Researcher: How does a small protein grip a sheet surface where greasy patches lie among lysines and arginines? That is the problem this minibinder faces on the META domain-containing protein of Neptunomonas concharum.

Target: MFPMLRTVLISLSTSLLLGCQPMHKGETNPVAEPVSSSVLAGSDWSIQAIAGRPVMASTSLSIHFEPQGKLSGFAGCNRFMGRYELSGTKLTIGPLATTRKLCAGPAMSQEQLLLLALEEPLEVRHNPSKSGVISLISAENEQTLLVLK

Starting binder: GYDGIEYIFLPLPDELEVYIFVDDPESDKARENGRKFLKLLADAVEKEGYTIEAKPGDPKDKASIGEITIETDDPEKAIQVALALIEELLAQ

Backbone model:
Amino acid sequence: MFPMLRTVLISLSTSLLLGCQPMHKGETNPVAEPVSSSVLAGSDWSIQAIAGRPVMASTSLSIHFEPQGKLSGFAGCNRFMGRYELSGTKLTIGPLATTRKLCAGPAMSQEQLLLLALEEPLEVRHNPSKSGVISLISAENEQTLLVLK
Amino acid sequence: GYDGIEYIFLPLPDELEVYIFVDDPESDKARENGRKFLKLLADAVEKEGYTIEAKPGDPKDKASIGEITIETDDPEKAIQVALALIEELLAQ
């Protein structure tokens, strides 16, 4: 004469399946995904960010990858030139040569950061949800060094 | 003189590439002076006994005047020669 005991046992079995949902799907995107470095050959880019810092609005930074392994660009004060190699997802840039102008201190500092980033071993990645945007990642520590558009 | 001329030396194992730019690409006079400078530099380097190739700059970059490729097995020596010639031309 205890019908309540049977009802309580049935209601306890359904709550455990929902208590641990480790997936919060809103934050899994977008990890920059590896892409063949061959997408760079014959292309022109505007540099949007250096080591997580937006490029100064007063400057316009560019890089052009010639199909035959020569690159060129503008680092905000000086122009630069070099050679590059593409292999799989990797970009390797040889020593850079520059013009020798002197500009205001902040522009020179930004230029130095760009040139240092370009001389690191780089991995090419893209964000599938941001068409026309490429990230260059440090092969050593996975830091995003450059954002190209 | 040749005010507003910029240059880059890109040494490679068997050549030196010399790139010439102007500071004021919107000035027709600056661009014309840059082309004269490139021609005079190319001629002077060739007179030093180098085999060279000269070609126009990137048409997408108005500041890019041109390039001189110098065949050499000693690009560091070629830099010193080309730099001395550049300095002579800039002093005119």

Modeller: All structures and outcomes here are computed, so real binding may differ. Initially, binder Ile8 in the first strand lies across target residues 79–81 and 97–99. The second strand sets Tyr19 against target Met81, while binder Glu17, Asp23 and Asp61 pair with target Lys70, Lys101 and Arg79, respectively.

Researcher: Is Glu6→Tyr with Ala63→Glu harmful or helpful?

Modeller: Very harmful, as predicted. Binder Glu6 lies against target Thr99 and Lys101, and Ala63 grazes target Arg79. With both enlarged, no reliable complex emerges, and either mutation could be responsible.

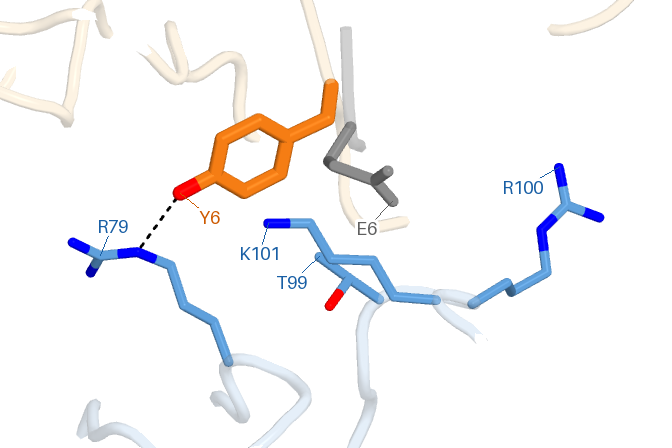
Glu6→Tyr near target Arg79, Thr99, Arg100 and Lys101, with the old side chain gray, the new orange and the target blue. Dashes in these pictures mark polar contacts in a single prediction; the text goes by what most predictions agree on, which may be fewer bonds.

Researcher: Claim: Glu15→Gln with Asp58→Ser makes a better binder. Agree?

Modeller: Agreed, it is predicted to bind far better and becomes the working design. Neither original residue holds a steady contact, and Gln15 only brushes target Arg83. Binder Leu10 and Leu12 gain target Pro95, while Glu17 and Tyr19 lose their polar links to target Lys70. Shedding negative charge may let the strands settle differently.

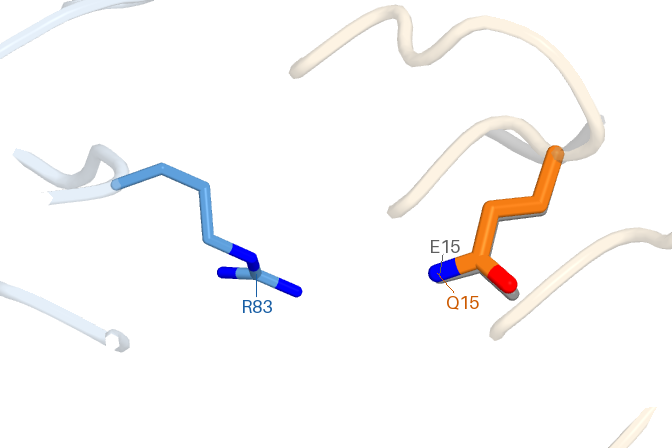
Glu15→Gln beside target Arg83.

Researcher: Is Glu71→Pro an improvement?

Modeller: Yes, a predicted improvement, and it carries forward. Neither side chain at this fourth-strand position steadily touches the target, so contacts don't explain it. Proline may restrain the binder's backbone.

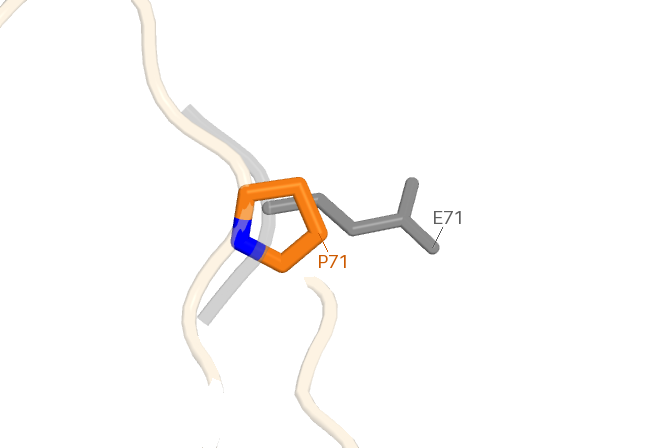
Glu71→Pro, with no target residue close enough to draw.

Researcher: Would Ser58→His with Glu67→Trp be worth keeping?

Modeller: No, predicted binding declines sharply. His58 reaches target His64 and Glu66, but Trp67 cannot form Glu67's salt bridge to target Lys70. Binder Leu10 also leaves target Gly82 and Pro95, and Leu12 leaves target Arg83. Binder Glu17 and Tyr19 recover their bonds to that lysine, apparently a poor trade.

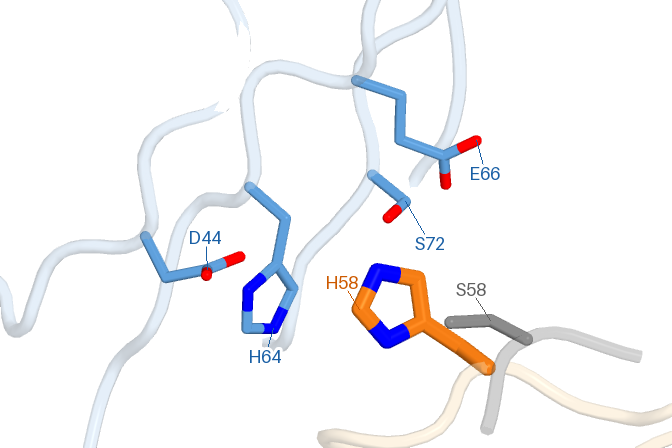
Ser58→His near target Asp44, His64, Glu66 and Ser72.

Researcher: Does Leu89→Ile bring stronger binding?

Modeller: No, predicted binding is about the same, so Leu89 stays. The swap is conservative, and neither residue has a steady target contact from the binder's second helix.

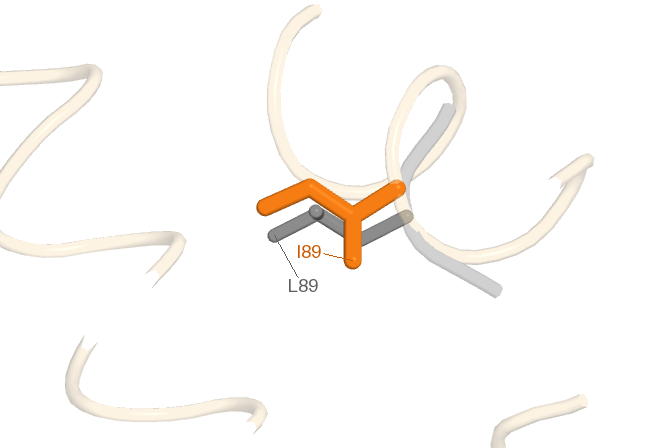
Leu89→Ile, with no target residue within drawing range.

Researcher: Does Glu17→Tyr with Ala63→Glu help or harm?

Modeller: It does great harm in the prediction. Binder Glu17 now pairs with target Arg83, and Ala63 rests against target Arg79. Tyrosine cannot supply that charge, and the variant has no dependable placement. Both variants containing Glu63 fare badly despite the nearby arginine, though neither isolates it.

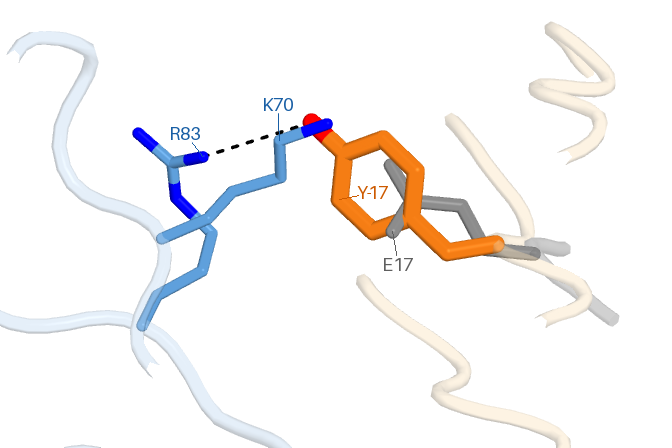
Glu17→Tyr near target Lys70 and Arg83.

Researcher: Suppose I claim Gln15→Met with Tyr19→Phe binds better.

Modeller: I disagree; it is predicted to bind far worse. Met15 still skims target Arg83, and Phe19 still meets target Met81. Binder Phe21 loses target Thr99, and Glu17 pairs with target Lys70 again. These small shifts hardly explain so large a drop.

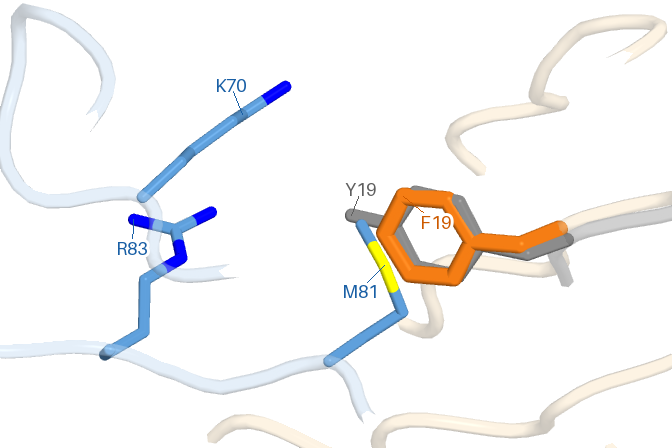
Tyr19→Phe among target Lys70, Met81 and Arg83.

Researcher: Do Ile8→Trp, Leu10→Thr, Gln15→His and Tyr19→Trp together improve on the working design?

Modeller: No, they are a large predicted step backward. The binder shifts: Trp8 covers Ile8's patch, but Thr10 gives up target Met81 and Gly82, and His15 and Trp19 make no steady contact. Binder Phe9 gains a backbone hydrogen bond to target Thr98, and Glu76 a salt bridge to target Arg100. Those additions seemingly cannot repay the disturbed packing.

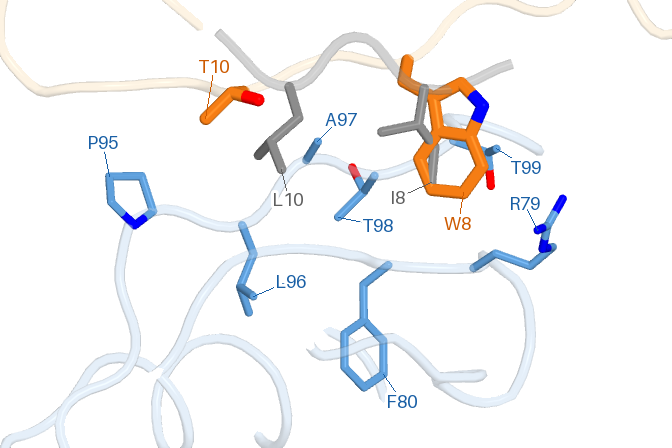
Ile8→Trp and Leu10→Thr near target Arg79, Phe80 and Pro95 through Thr99.

Researcher: Would Phe9→Val, Glu17→Phe, Tyr19→Asp and Lys60→Leu be worth adopting?

Modeller: No, modelled binding declines. Val9 grazes target Ala97 as Phe9 does, and Asp19 still touches target Met81. However, Phe17 trades the bridge to target Arg83 for contact with target Lys70, and Leu60 stays beside target Asp44 without lysine's complementary charge. Binder Leu10 and Leu12 lose target Pro95 too, leaving several possible causes.

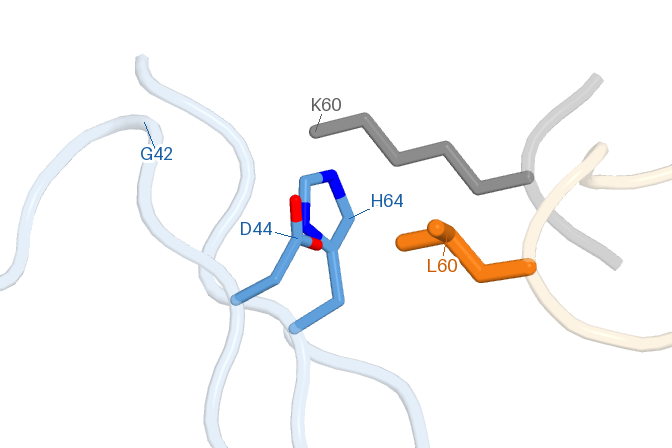
Lys60→Leu near target Gly42, Asp44 and His64.

Researcher: Does Ala63→Arg alone strengthen binding?

Modeller: No, predicted binding weakens greatly, although binder Glu6 gains a salt bridge to target Lys101. The new arginine sits close to target Arg79, positive against positive. Repulsion probably contributes, but the glutamate variants also do poorly, so this loop position may simply need a small residue.

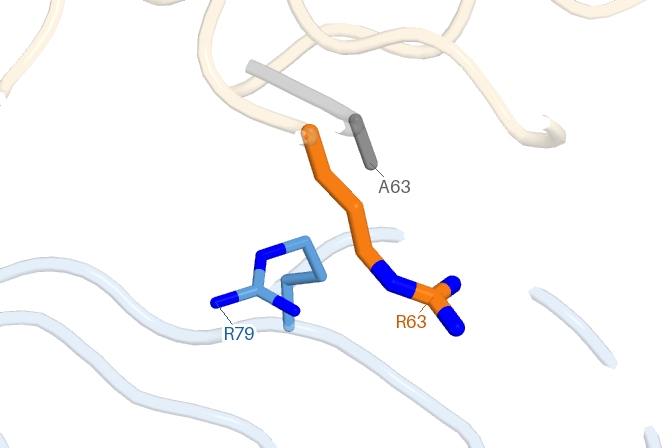
Ala63→Arg beside target Arg79.

Researcher: Are Glu6→Gln, Phe9→Leu, Lys62→Pro and Ile86→Val helpful or harmful together?

Modeller: Helpful, by prediction, and this becomes the working design. Gln6 keeps contact with target Thr99 and Lys101, Leu9 still only brushes target Ala97, and positions 62 and 86 stay out of steady contact. Binder Tyr19 now also leans against target Lys70. Proline might steady its loop, but no single mutation can take credit.

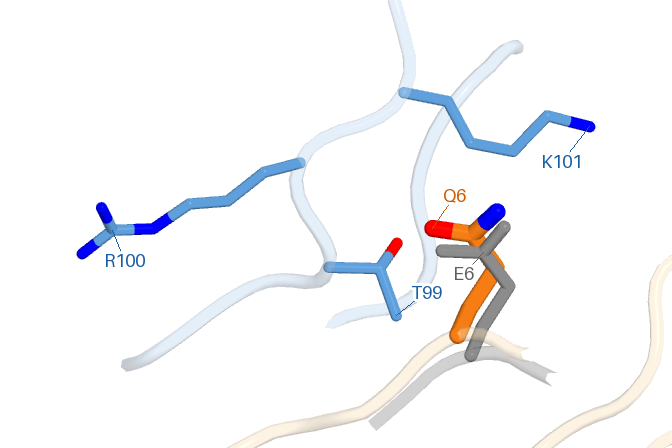
Glu6→Gln near target Thr99, Arg100 and Lys101.

Researcher: Claim: Leu10→Val, Pro11→Phe, Glu17→Asp and Asp23→Trp give a better binder. Agree?

Modeller: Disagree; it is expected to bind far worse, with no trustworthy arrangement. Binder Leu10 spans target Met81, Gly82 and Pro95, which Pro11 also skims. Valine and aspartate shorten the reach at positions 10 and 17, while Trp23 removes the charge facing target Lys101. Any of these could matter.

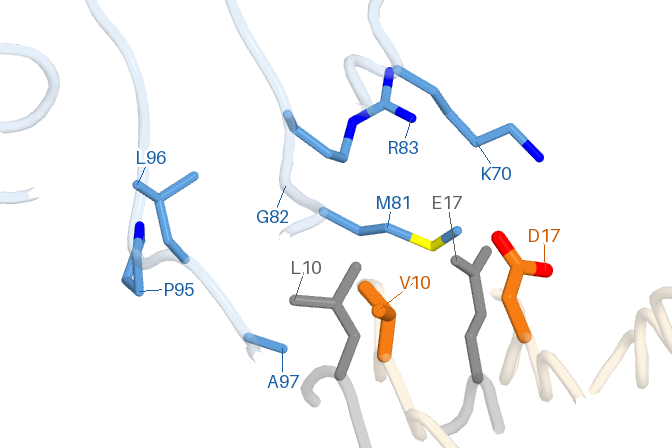
Leu10→Val and Glu17→Asp near target Lys70, Met81 through Arg83, and Pro95 through Ala97.

Researcher: Is the variant with Ile8→Leu, Glu17→Thr, Tyr19→Ala and Glu67→Lys an improvement?

Modeller: No, it is a major predicted setback, and its placement is uncertain. It reshapes the binder's central Ile8, strips away Tyr19's ring, and removes the acids paired with target Arg83 and Lys70. Lys67 could also repel that target lysine.

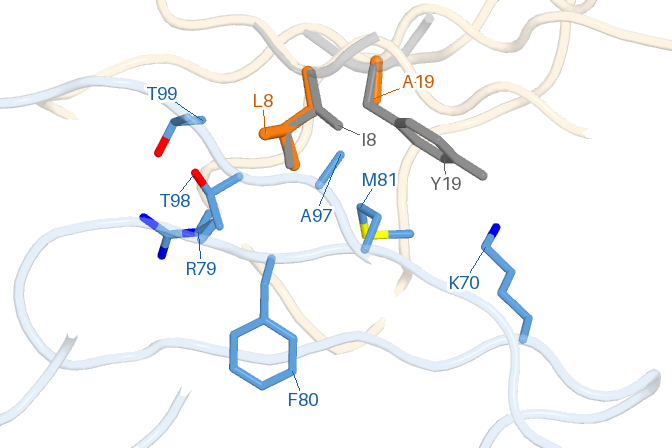
Ile8→Leu and Tyr19→Ala laid onto the earlier design's pose, near target Lys70, Arg79 through Met81, and Ala97 through Thr99.

Researcher: Would Leu10→Lys, Tyr19→Arg, Phe21→His and Lys60→Arg be worth keeping?

Modeller: No, predicted binding falls steeply, with no credible docking. Binder Leu10, Tyr19 and Phe21 surround target Met81. Making them polar or positive plausibly spoils that greasy contact on an already basic surface. Arg60 at least retains the charge suited to target Asp44.

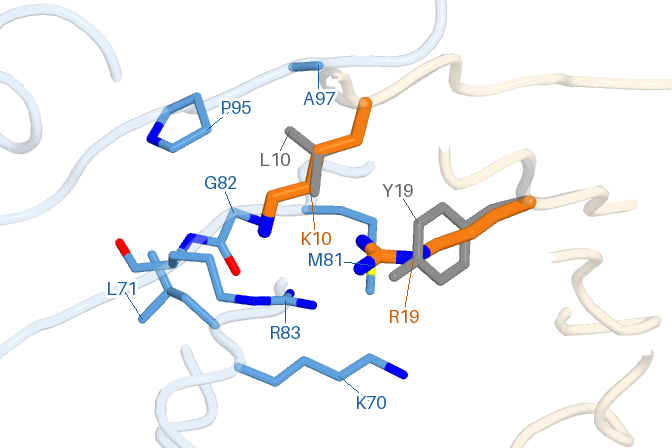
Leu10→Lys and Tyr19→Arg laid onto the earlier design's pose, near target Lys70, Leu71, Met81 through Arg83, Pro95 and Ala97.

Researcher: Does Tyr19→Lys by itself give stronger binding?

Modeller: No, predicted binding is much weaker, and this mutation alone leaves the complex unresolved. Tyrosine lies against target Lys70 and Met81, whereas lysine offers no ring and brings a like charge. The phenylalanine and tryptophan variants also fare badly, albeit with other mutations, suggesting that aromaticity may not suffice.

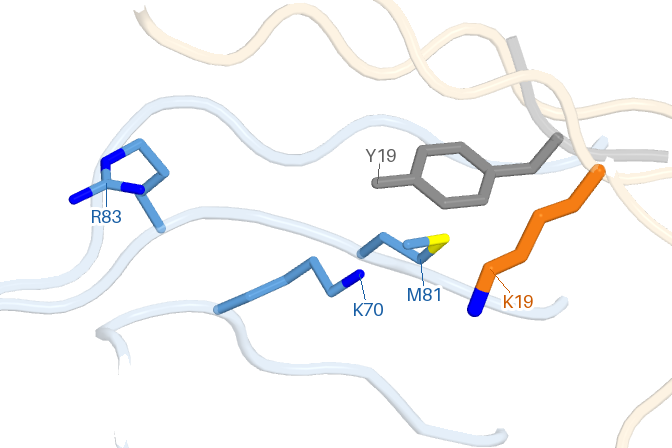
Tyr19→Lys among target Lys70, Met81 and Arg83.

Researcher: Is Asp61→His with Glu67→Pro harmful or helpful?

Modeller: Strongly harmful in the prediction. His61 hydrogen-bonds to target Ser72 and touches target Met81, but the salt bridges from binder positions 61 and 67 to target Arg79 and Lys70 disappear. Binder Glu17 again switches from target Arg83 to Lys70, while Leu10 and Leu12 leave target Pro95, echoing the starting arrangement.

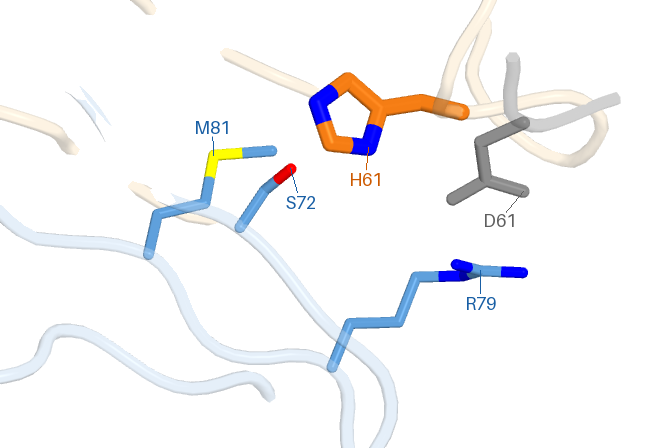
Asp61→His near target Ser72, Arg79 and Met81.

Researcher: Which design comes out best overall?

Modeller: The one combining Glu6→Gln, Phe9→Leu, Glu15→Gln, Asp58→Ser, Lys62→Pro, Glu71→Pro and Ile86→Val. It is predicted to bind far better than the start, with a confidently modelled interface.

Final binder: GYDGIQYILLPLPDQLEVYIFVDDPESDKARENGRKFLKLLADAVEKEGYTIEAKPGSPKDPASIGEITIPTDDPEKAIQVALALVEELLAQ

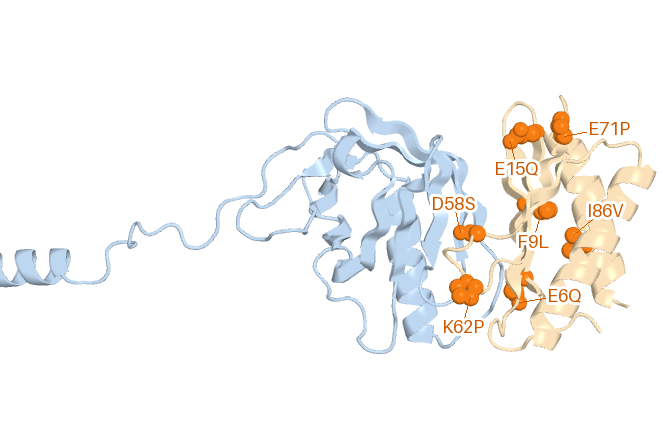
The whole final complex, with the target pale blue, the binder pale orange and side chains that differ from the start as orange spheres.

Researcher: So what does this target want from a binder?

Modeller: The predictions favor a hydrophobic center: binder Ile8 across the target's strands, Leu10 and Leu12 reaching target Pro95, and Tyr19 and Phe21 against target Met81. Around it they favor complementary charges, with binder Glu17 facing target Arg83, Asp23 facing Lys101, Asp61 facing Arg79, Glu67 facing Lys70, and Lys60 facing Asp44. Most of these preferences rest on combined mutations. The clearest things to avoid are lysine at binder position 19 and arginine at 63, where small alanine fits. The predicted gains come from mutations at or beyond the interface's edge that leave its central side chains intact.